The starting design was a 76-residue minibinder directed at a DUF460 domain-containing protein from Candidatus Woesearchaeota.

Target sequence: MIFHIDMSNNYKQKNYTAIALVSVDSNNKKDNQLKKGIVLTDPLRNQLMKKYTDVQLHAGLISILLEDLIPFKRAIICPDIKPIEKVFSCICSLHPELVFGHLKSLSELREELGNNKYKSEADAFARRINRNFKKMKNIHRKKSFYDLVIIINSNKSLYYDCFFKKLEKLRRFIESNR

Starting binder sequence: MVERLERFLRQFDPEVRVEPELPGIYLVRLAPDATPEDAERAARELEANQDRLGLDNVAVLIKFGGSLLFARYRPR

Co-folded model of the target and the binder:
Amino acid sequence: MIFHIDMSNNYKQKNYTAIALVSVDSNNKKDNQLKKGIVLTDPLRNQLMKKYTDVQLHAGLISILLEDLIPFKRAIICPDIKPIEKVFSCICSLHPELVFGHLKSLSELREELGNNKYKSEADAFARRINRNFKKMKNIHRKKSFYDLVIIINSNKSLYYDCFFKKLEKLRRFIESNR
Amino acid sequence: MVERLERFLRQFDPEVRVEPELPGIYLVRLAPDATPEDAERAARELEANQDRLGLDNVAVLIKFGGSLLFARYRPR
């Protein structure tokens, strides 16, 4: 199974960052597609940017999305936060049980599929989160969509402690290597 | 470790460069024209020689084009 991961709004844009994860299946397309999202909002995002790098924030949020999907064999992470090898190495350090993985570029995937017009499905989902974020509090009627998106907006958010532990692990690991 | 990996991998890719990335994780940069098959071969050759190379709880990030292949050898 291949996971596409892409973001909407980097850590310096607007009031929030959204990251999408979408499974890709060449045969049984949209009906069995896994979709997950995570949103980190201001003021918490801006506070965290004072202590952590965008690489660390990005790796931490992606790690939460991947937590129940390891071991994964292939992921496509769009390189919105550069350099992508730094993001991926941070993810690998957060998941010591991970023994093998293949991060395919979009170019490599297009060649493998024989489709040079293939677009990241995660990009589309991230934009959908972005369009619907301001009204998500009132649009619980689409429960399947809302249940797929994690919101971290304060230190009381359900996933805040998990996220913070990952960020501190990365900070300590990098500092001990310095 | 960096020198050990680089010396071994130069048998397959004379342009290979190895850098430390994080403790126990090494970035292996293959030649610009390296293929997915070249990256997979590099990972297999490291696995086949992991005893001789002393790859205990060592991971590599093999970069080829815009892609990365990750492998961890002898995890604890």

All structures and binding effects described here are a model's predictions, not measurements.

The binder's fourth strand ran alongside a target strand, with binder L68, F70 and R72 making backbone hydrogen bonds to target L103, G101 and V99, respectively. The binder's sheet also covered a target helix: L22 and L61 lay against target S89, E21 formed a salt bridge with target K86, and R29 and K63 paired with target E85. Binder F64 rested on target H102 and E108, and binder P23 on target N177.

## Candidate 1: positions 21, 29 and 70

E to Q at position 21, R to G at 29 and F to I at 70 together gave much weaker predicted binding than the starting design. The salt bridges from positions 21 and 29 to target K86 and E85 disappeared. Binder I70 kept its backbone bond and reached target L98 and L103, but lost the ring's packing against target F88, C92, V99 and F100. Any of these losses could have contributed.

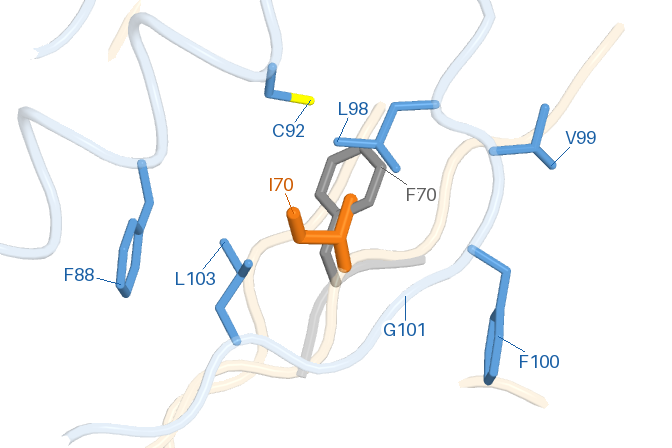
F to I at position 70 near target F88, C92 and L98, with the old side chain gray, the new one orange and target residues blue. Dashes in these pictures mark polar contacts in a single prediction; the text follows the consensus of the predictions, so the two can differ.

## Candidate 2: position 61

The takeaway for L to Y at position 61 was that predicted binding deteriorated sharply. Binder L61 had fitted against target F88 and S89, whereas the variant could not be placed reliably. A rigid, bulky ring probably did not fit between sheet and helix.

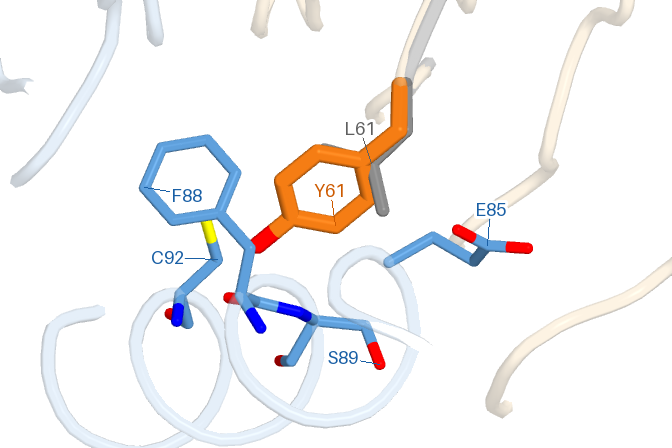
L to Y at position 61, overlaid on the earlier pose, near target F88 and S89.

## Candidate 3: positions 23, 61 and 64

P to E at position 23, L to F at 61 and F to Y at 64 presumably made the binder far inferior to the current lead, still the starting design. No dependable complex emerged. The result agreed with a poor fit for rings at 61, although the other substitutions also altered residues touching the target.

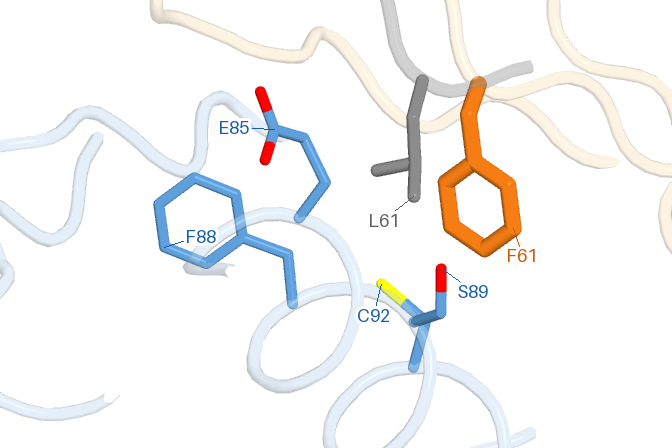
L to F at position 61 beside target E85, F88, S89 and C92.

## Candidate 4: position 69

Against the current lead, L to V at position 69 was predicted to bind more strongly. Binder L69 had touched target F100; V69 kept that contact and added target H102. Binder E40 also gained a hydrogen bond to that histidine, while binder L68 lost target F88. Valine favors strands and may have seated this segment better. This candidate became the current lead.

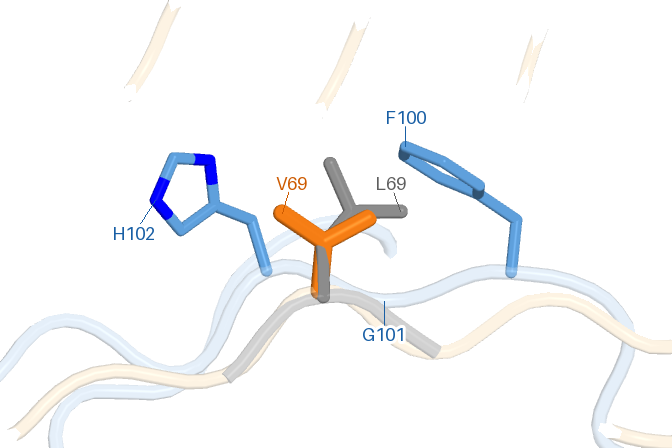
L to V at position 69 beside target F100, G101 and H102.

## Candidate 5: positions 21, 23 and 25

With E to A at position 21, P to V at 23 and I to N at 25, predicted binding fell steeply. Alanine could not form the salt bridge to target K86, and the proline against target N177 was gone. Binder I25 had only grazed the helix. The pose was too uncertain to apportion blame.

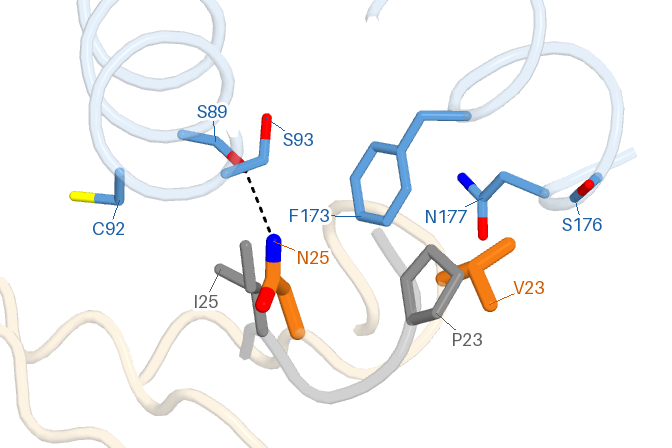
P to V at position 23 and I to N at 25, near target S89, S93, F173 and N177.

## Candidate 6: positions 23, 25 and 63

P to D at position 23, I to R at 25 and K to L at 63 presumably left the binder far below the current lead. Binder R25 gained hydrogen bonds to target S89 and S93, but D23 hardly reached target N177. Binder L63 could not pair with target E85, and the salt bridge from binder E21 to target K86 also vanished. New hydrogen bonds apparently did not repay the losses.

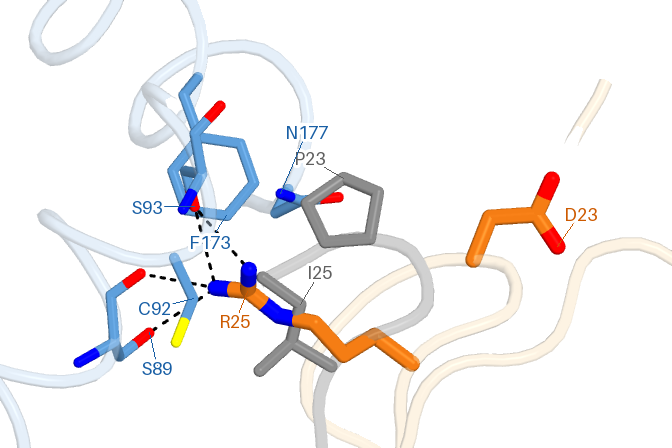
I to R at position 25 and P to D at 23, near target S89, S93 and N177.

## Candidate 7: position 63

K to Y at position 63 was predicted to be much weaker than the current lead. Lysine had offered target E85 both a hydrocarbon stem to lie against and an opposite charge. Tyrosine made no lasting target contact, and binder L68 lost target I84. The positive charge probably mattered here.

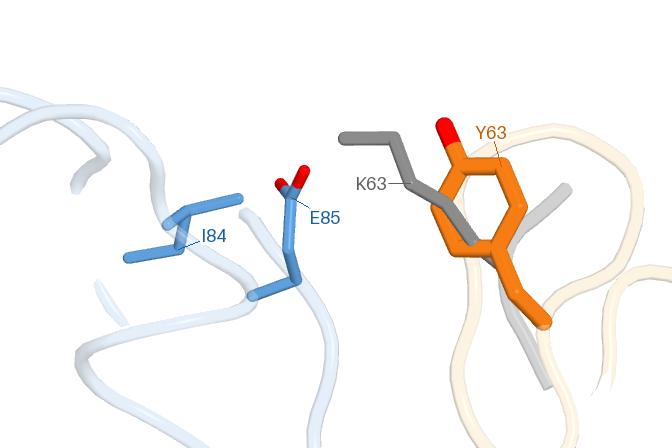
K to Y at position 63 beside target I84 and E85.

## Candidate 8: position 64

For F to A at position 64, the takeaway was a large decline in predicted binding. The ring had covered target H102 and E108, and alanine reached neither. Binder P36 also lost target E108. Despite a new backbone bond between binder G66 and target S105, this edge seemed to need the larger side chain.

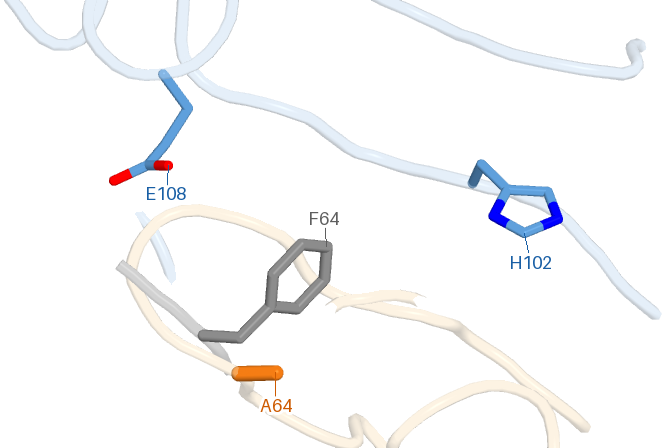
F to A at position 64 beside target H102 and E108.

## Candidate 9: positions 21, 61 and 70

E to N at position 21, L to E at 61 and F to I at 70 presumably made a far poorer binder than the current lead. The model found no convincing arrangement. In the earlier pose, binder E61 would have put a negative charge beside target F88 and the like-charged E85, a plausible but untested cause.

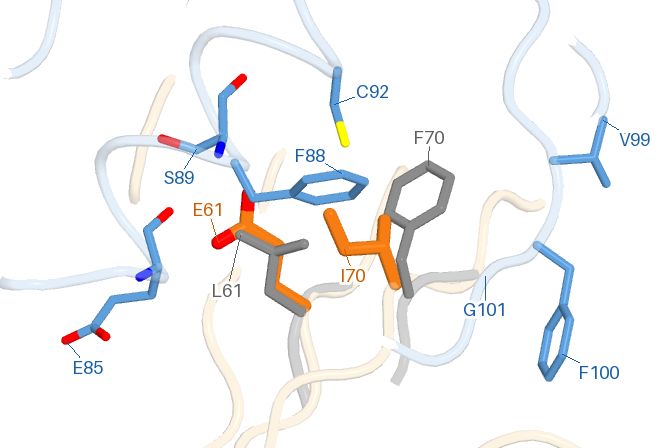
F to I at position 70 and L to E at 61, overlaid on the earlier pose, near target E85, F88 and C92.

## Candidate 10: positions 68, 71 and 72

Relative to the current lead, L to K at position 68, A to E at 71 and R to A at 72 gave much weaker predicted binding. No pose was trustworthy. Lysine brought charge to a site bordered by hydrophobic target I84 and L103, while alanine removed the arginine side chain that had bonded to the target backbone at C92, P96 and L98. Either could have unsettled the paired strands.

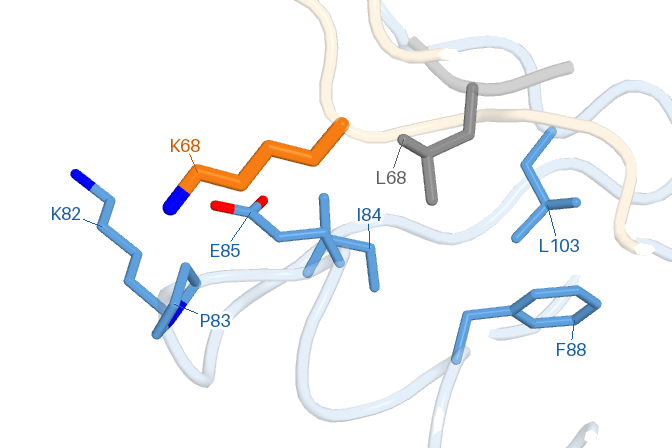
L to K at position 68, overlaid on the earlier pose, near target I84, F88 and L103.

## Candidate 11: position 68

Predicted binding deteriorated greatly with L to M at position 68. Methionine kept the backbone bond to target L103 and touched target E85 and F88, but lost leucine's packing with target I84 and L103. Binder L61 and F64 also lost contacts. This site apparently depended on leucine's branched shape as well as its hydrophobicity.

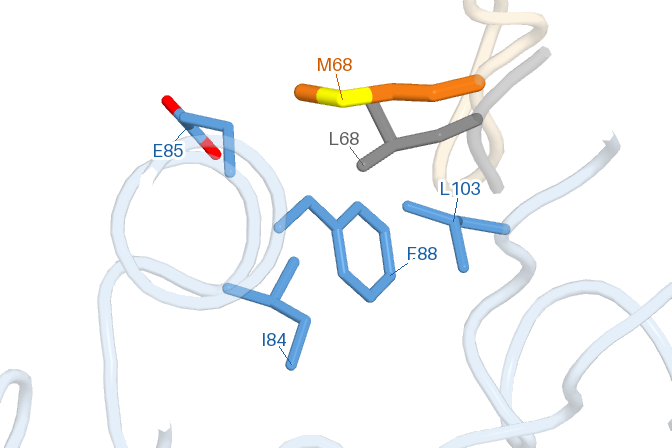
L to M at position 68 among target I84, E85, F88 and L103.

## Candidate 12: positions 38, 50 and 61

D to Q at position 38, Q to R at 50 and L to I at 61 presumably left binding on par with the current lead, which was retained. Binder positions 38 and 50 stayed clear of the target. Binder I61 gave up target E85 but still met F88 and S89, suggesting that another aliphatic residue of leucine's size could fit.

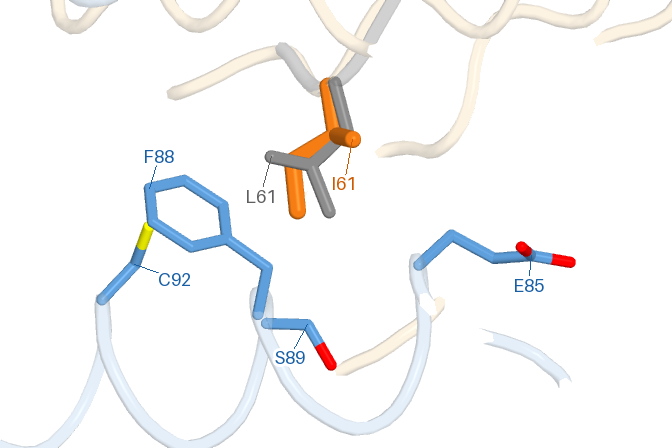
L to I at position 61 beside target E85, F88 and S89.

## Candidate 13: positions 25, 66 and 70

I to K at position 25, G to L at 66 and F to T at 70 were predicted to bind far more weakly than the current lead. The complex could not be modelled with confidence. Small, polar threonine was unlikely to replace the ring against target F88, C92 and L98, and losing glycine may have strained the binder loop near target S105.

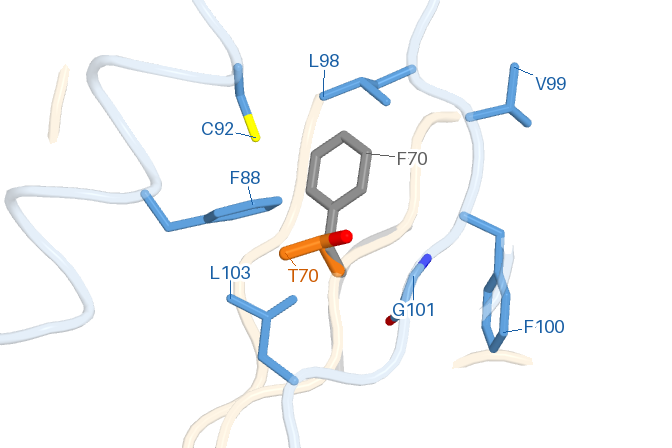
F to T at position 70, overlaid on the earlier pose, near target F88, C92 and L98.

## Candidate 14: positions 21, 69 and 71

The takeaway for E to I at position 21, V to M at 69 and A to W at 71 was that predicted binding improved. Binder I21 traded the salt bridge for packing against target E85, K86 and S89, plus a hydrogen bond from its backbone to K86. Binder M69 retained target F100 and H102, and W71 leaned on F100, which alanine had only brushed. Added hydrophobic contact may have outweighed losses elsewhere, including binder E40's bond to target H102. All three substitutions were carried forward as the current lead.

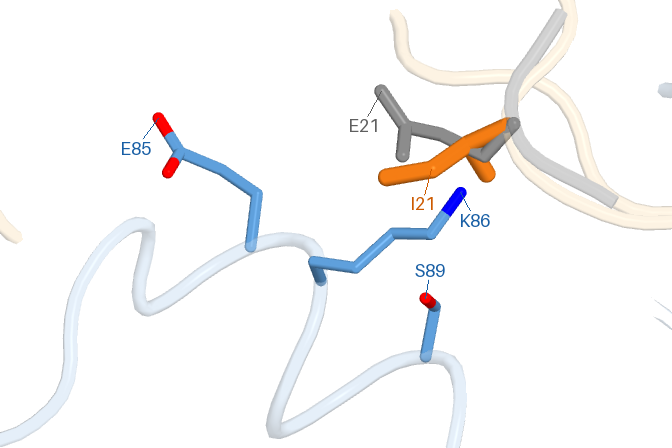
E to I at position 21 beside target E85, K86 and S89.

## Candidate 15: position 21

I to V at position 21 presumably made the binder inferior to the current lead. Valine still touched target K86 but lost the backbone bond and the packing with target E85 and S89. One carbon shorter, it seemed unable to span the same patch.

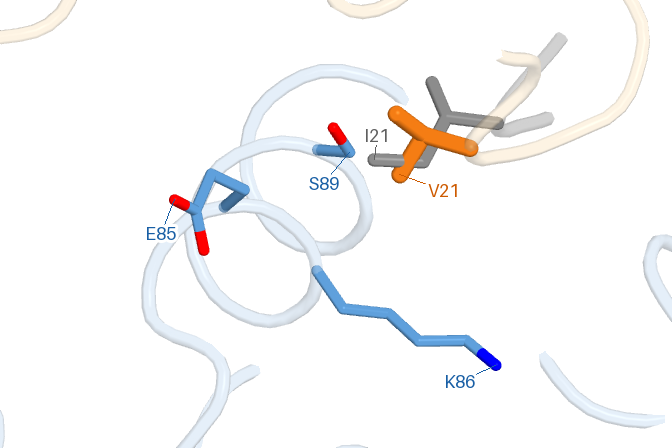
I to V at position 21 beside target E85, K86 and S89.

## Candidate 16: position 23

Compared with the current lead, P to L at position 23 was predicted to be much weaker. Proline now sat against target F173, whereas leucine only skimmed target F173 and S176. Proline may have both supplied contact and held the binder's loop in shape.

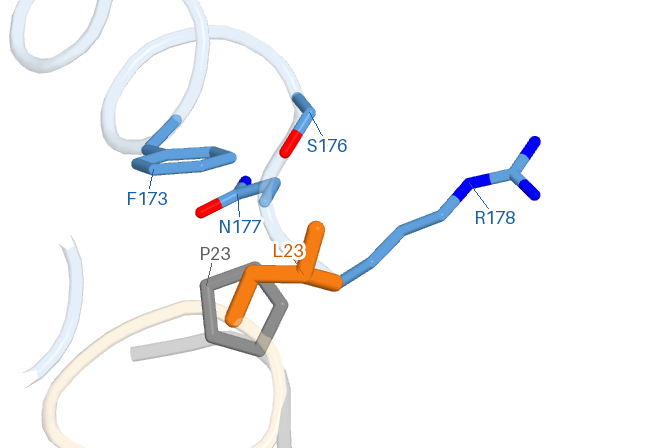
P to L at position 23 near target F173, S176 and N177.

## Candidate 17: positions 21, 70 and 72

With I to L at position 21, F to W at 70 and R to K at 72, predicted binding dropped sharply. Binder L21 kept only target S89. Binder K72 retained its bonds to target P96 and V99 but lost those to the backbone of target C92 and L98. Binder W70 reached further, adding target F72, F88 and H102 while losing V99, yet this broader contact did not rescue the combination.

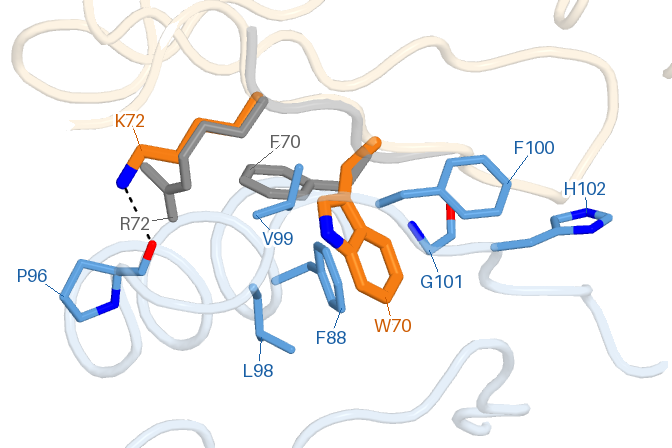
F to W at position 70 and R to K at 72, near target F88, P96, L98 and V99.

## Candidate 18: positions 64, 69 and 70

F to Q at position 64, M to L at 69 and F to Y at 70 presumably made the binder far inferior to the current lead. No reliable pose was obtained. Glutamine removed the ring against target H102, and tyrosine brought a hydroxyl into largely hydrophobic surroundings. Leucine at 69 had allowed docking in the starting design, so it seemed a less likely cause.

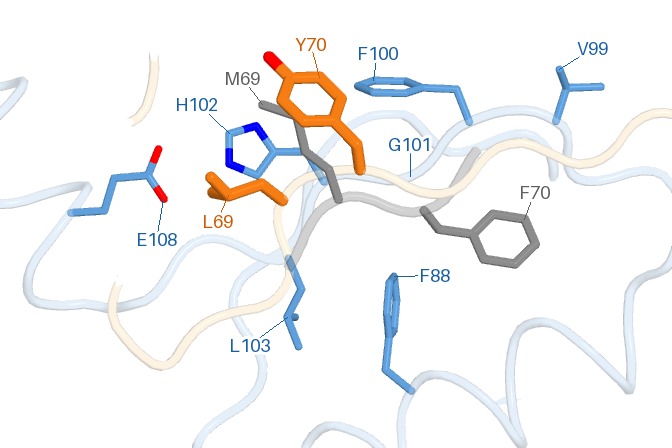
F to Y at position 70 and M to L at 69, overlaid on the earlier pose, near target F88, F100 and H102.

## The final design

Candidate 14 was the best overall, with a confidently modelled interface and much stronger predicted binding than the starting design. It differed from the start by E to I at position 21, L to M at 69 (by way of V) and A to W at 71.

Final binder sequence: MVERLERFLRQFDPEVRVEPILPGIYLVRLAPDATPEDAERAARELEANQDRLGLDNVAVLIKFGGSLMFWRYRPR

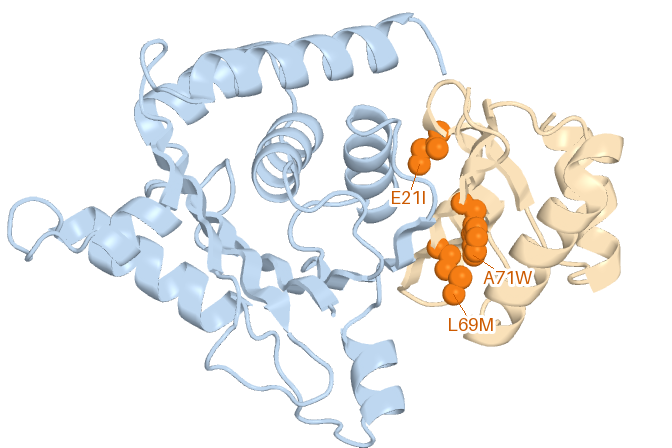
The whole final complex, with the target pale blue, the binder pale orange and side chains that differ from the start as orange spheres.

## What this target wanted

The predictions favored a binder strand paired with target V99 to L103. On one face it carried leucine at 68, phenylalanine at 70 and arginine at 72, whose side chain bonded to the target backbone. On the other, valine or methionine at 69 covered target F100 and H102, and tryptophan at 71 touched F100. The preferences at 70, 71 and 72 rested only on combined substitutions.

Over the target helix, the predictions favored isoleucine at binder position 21, leucine or isoleucine at 61, and positive charge facing target E85, from K63 and probably R29. Binder P23 against target F173 and F64 against target H102 held the edges.

They argued against a ring at binder position 61, losing the charge at 63, shrinking 64, shortening I21 to valine or replacing P23. Even the conservative change of L68 to methionine was predicted to be costly, so hydrophobic side chains also needed the appropriate shape.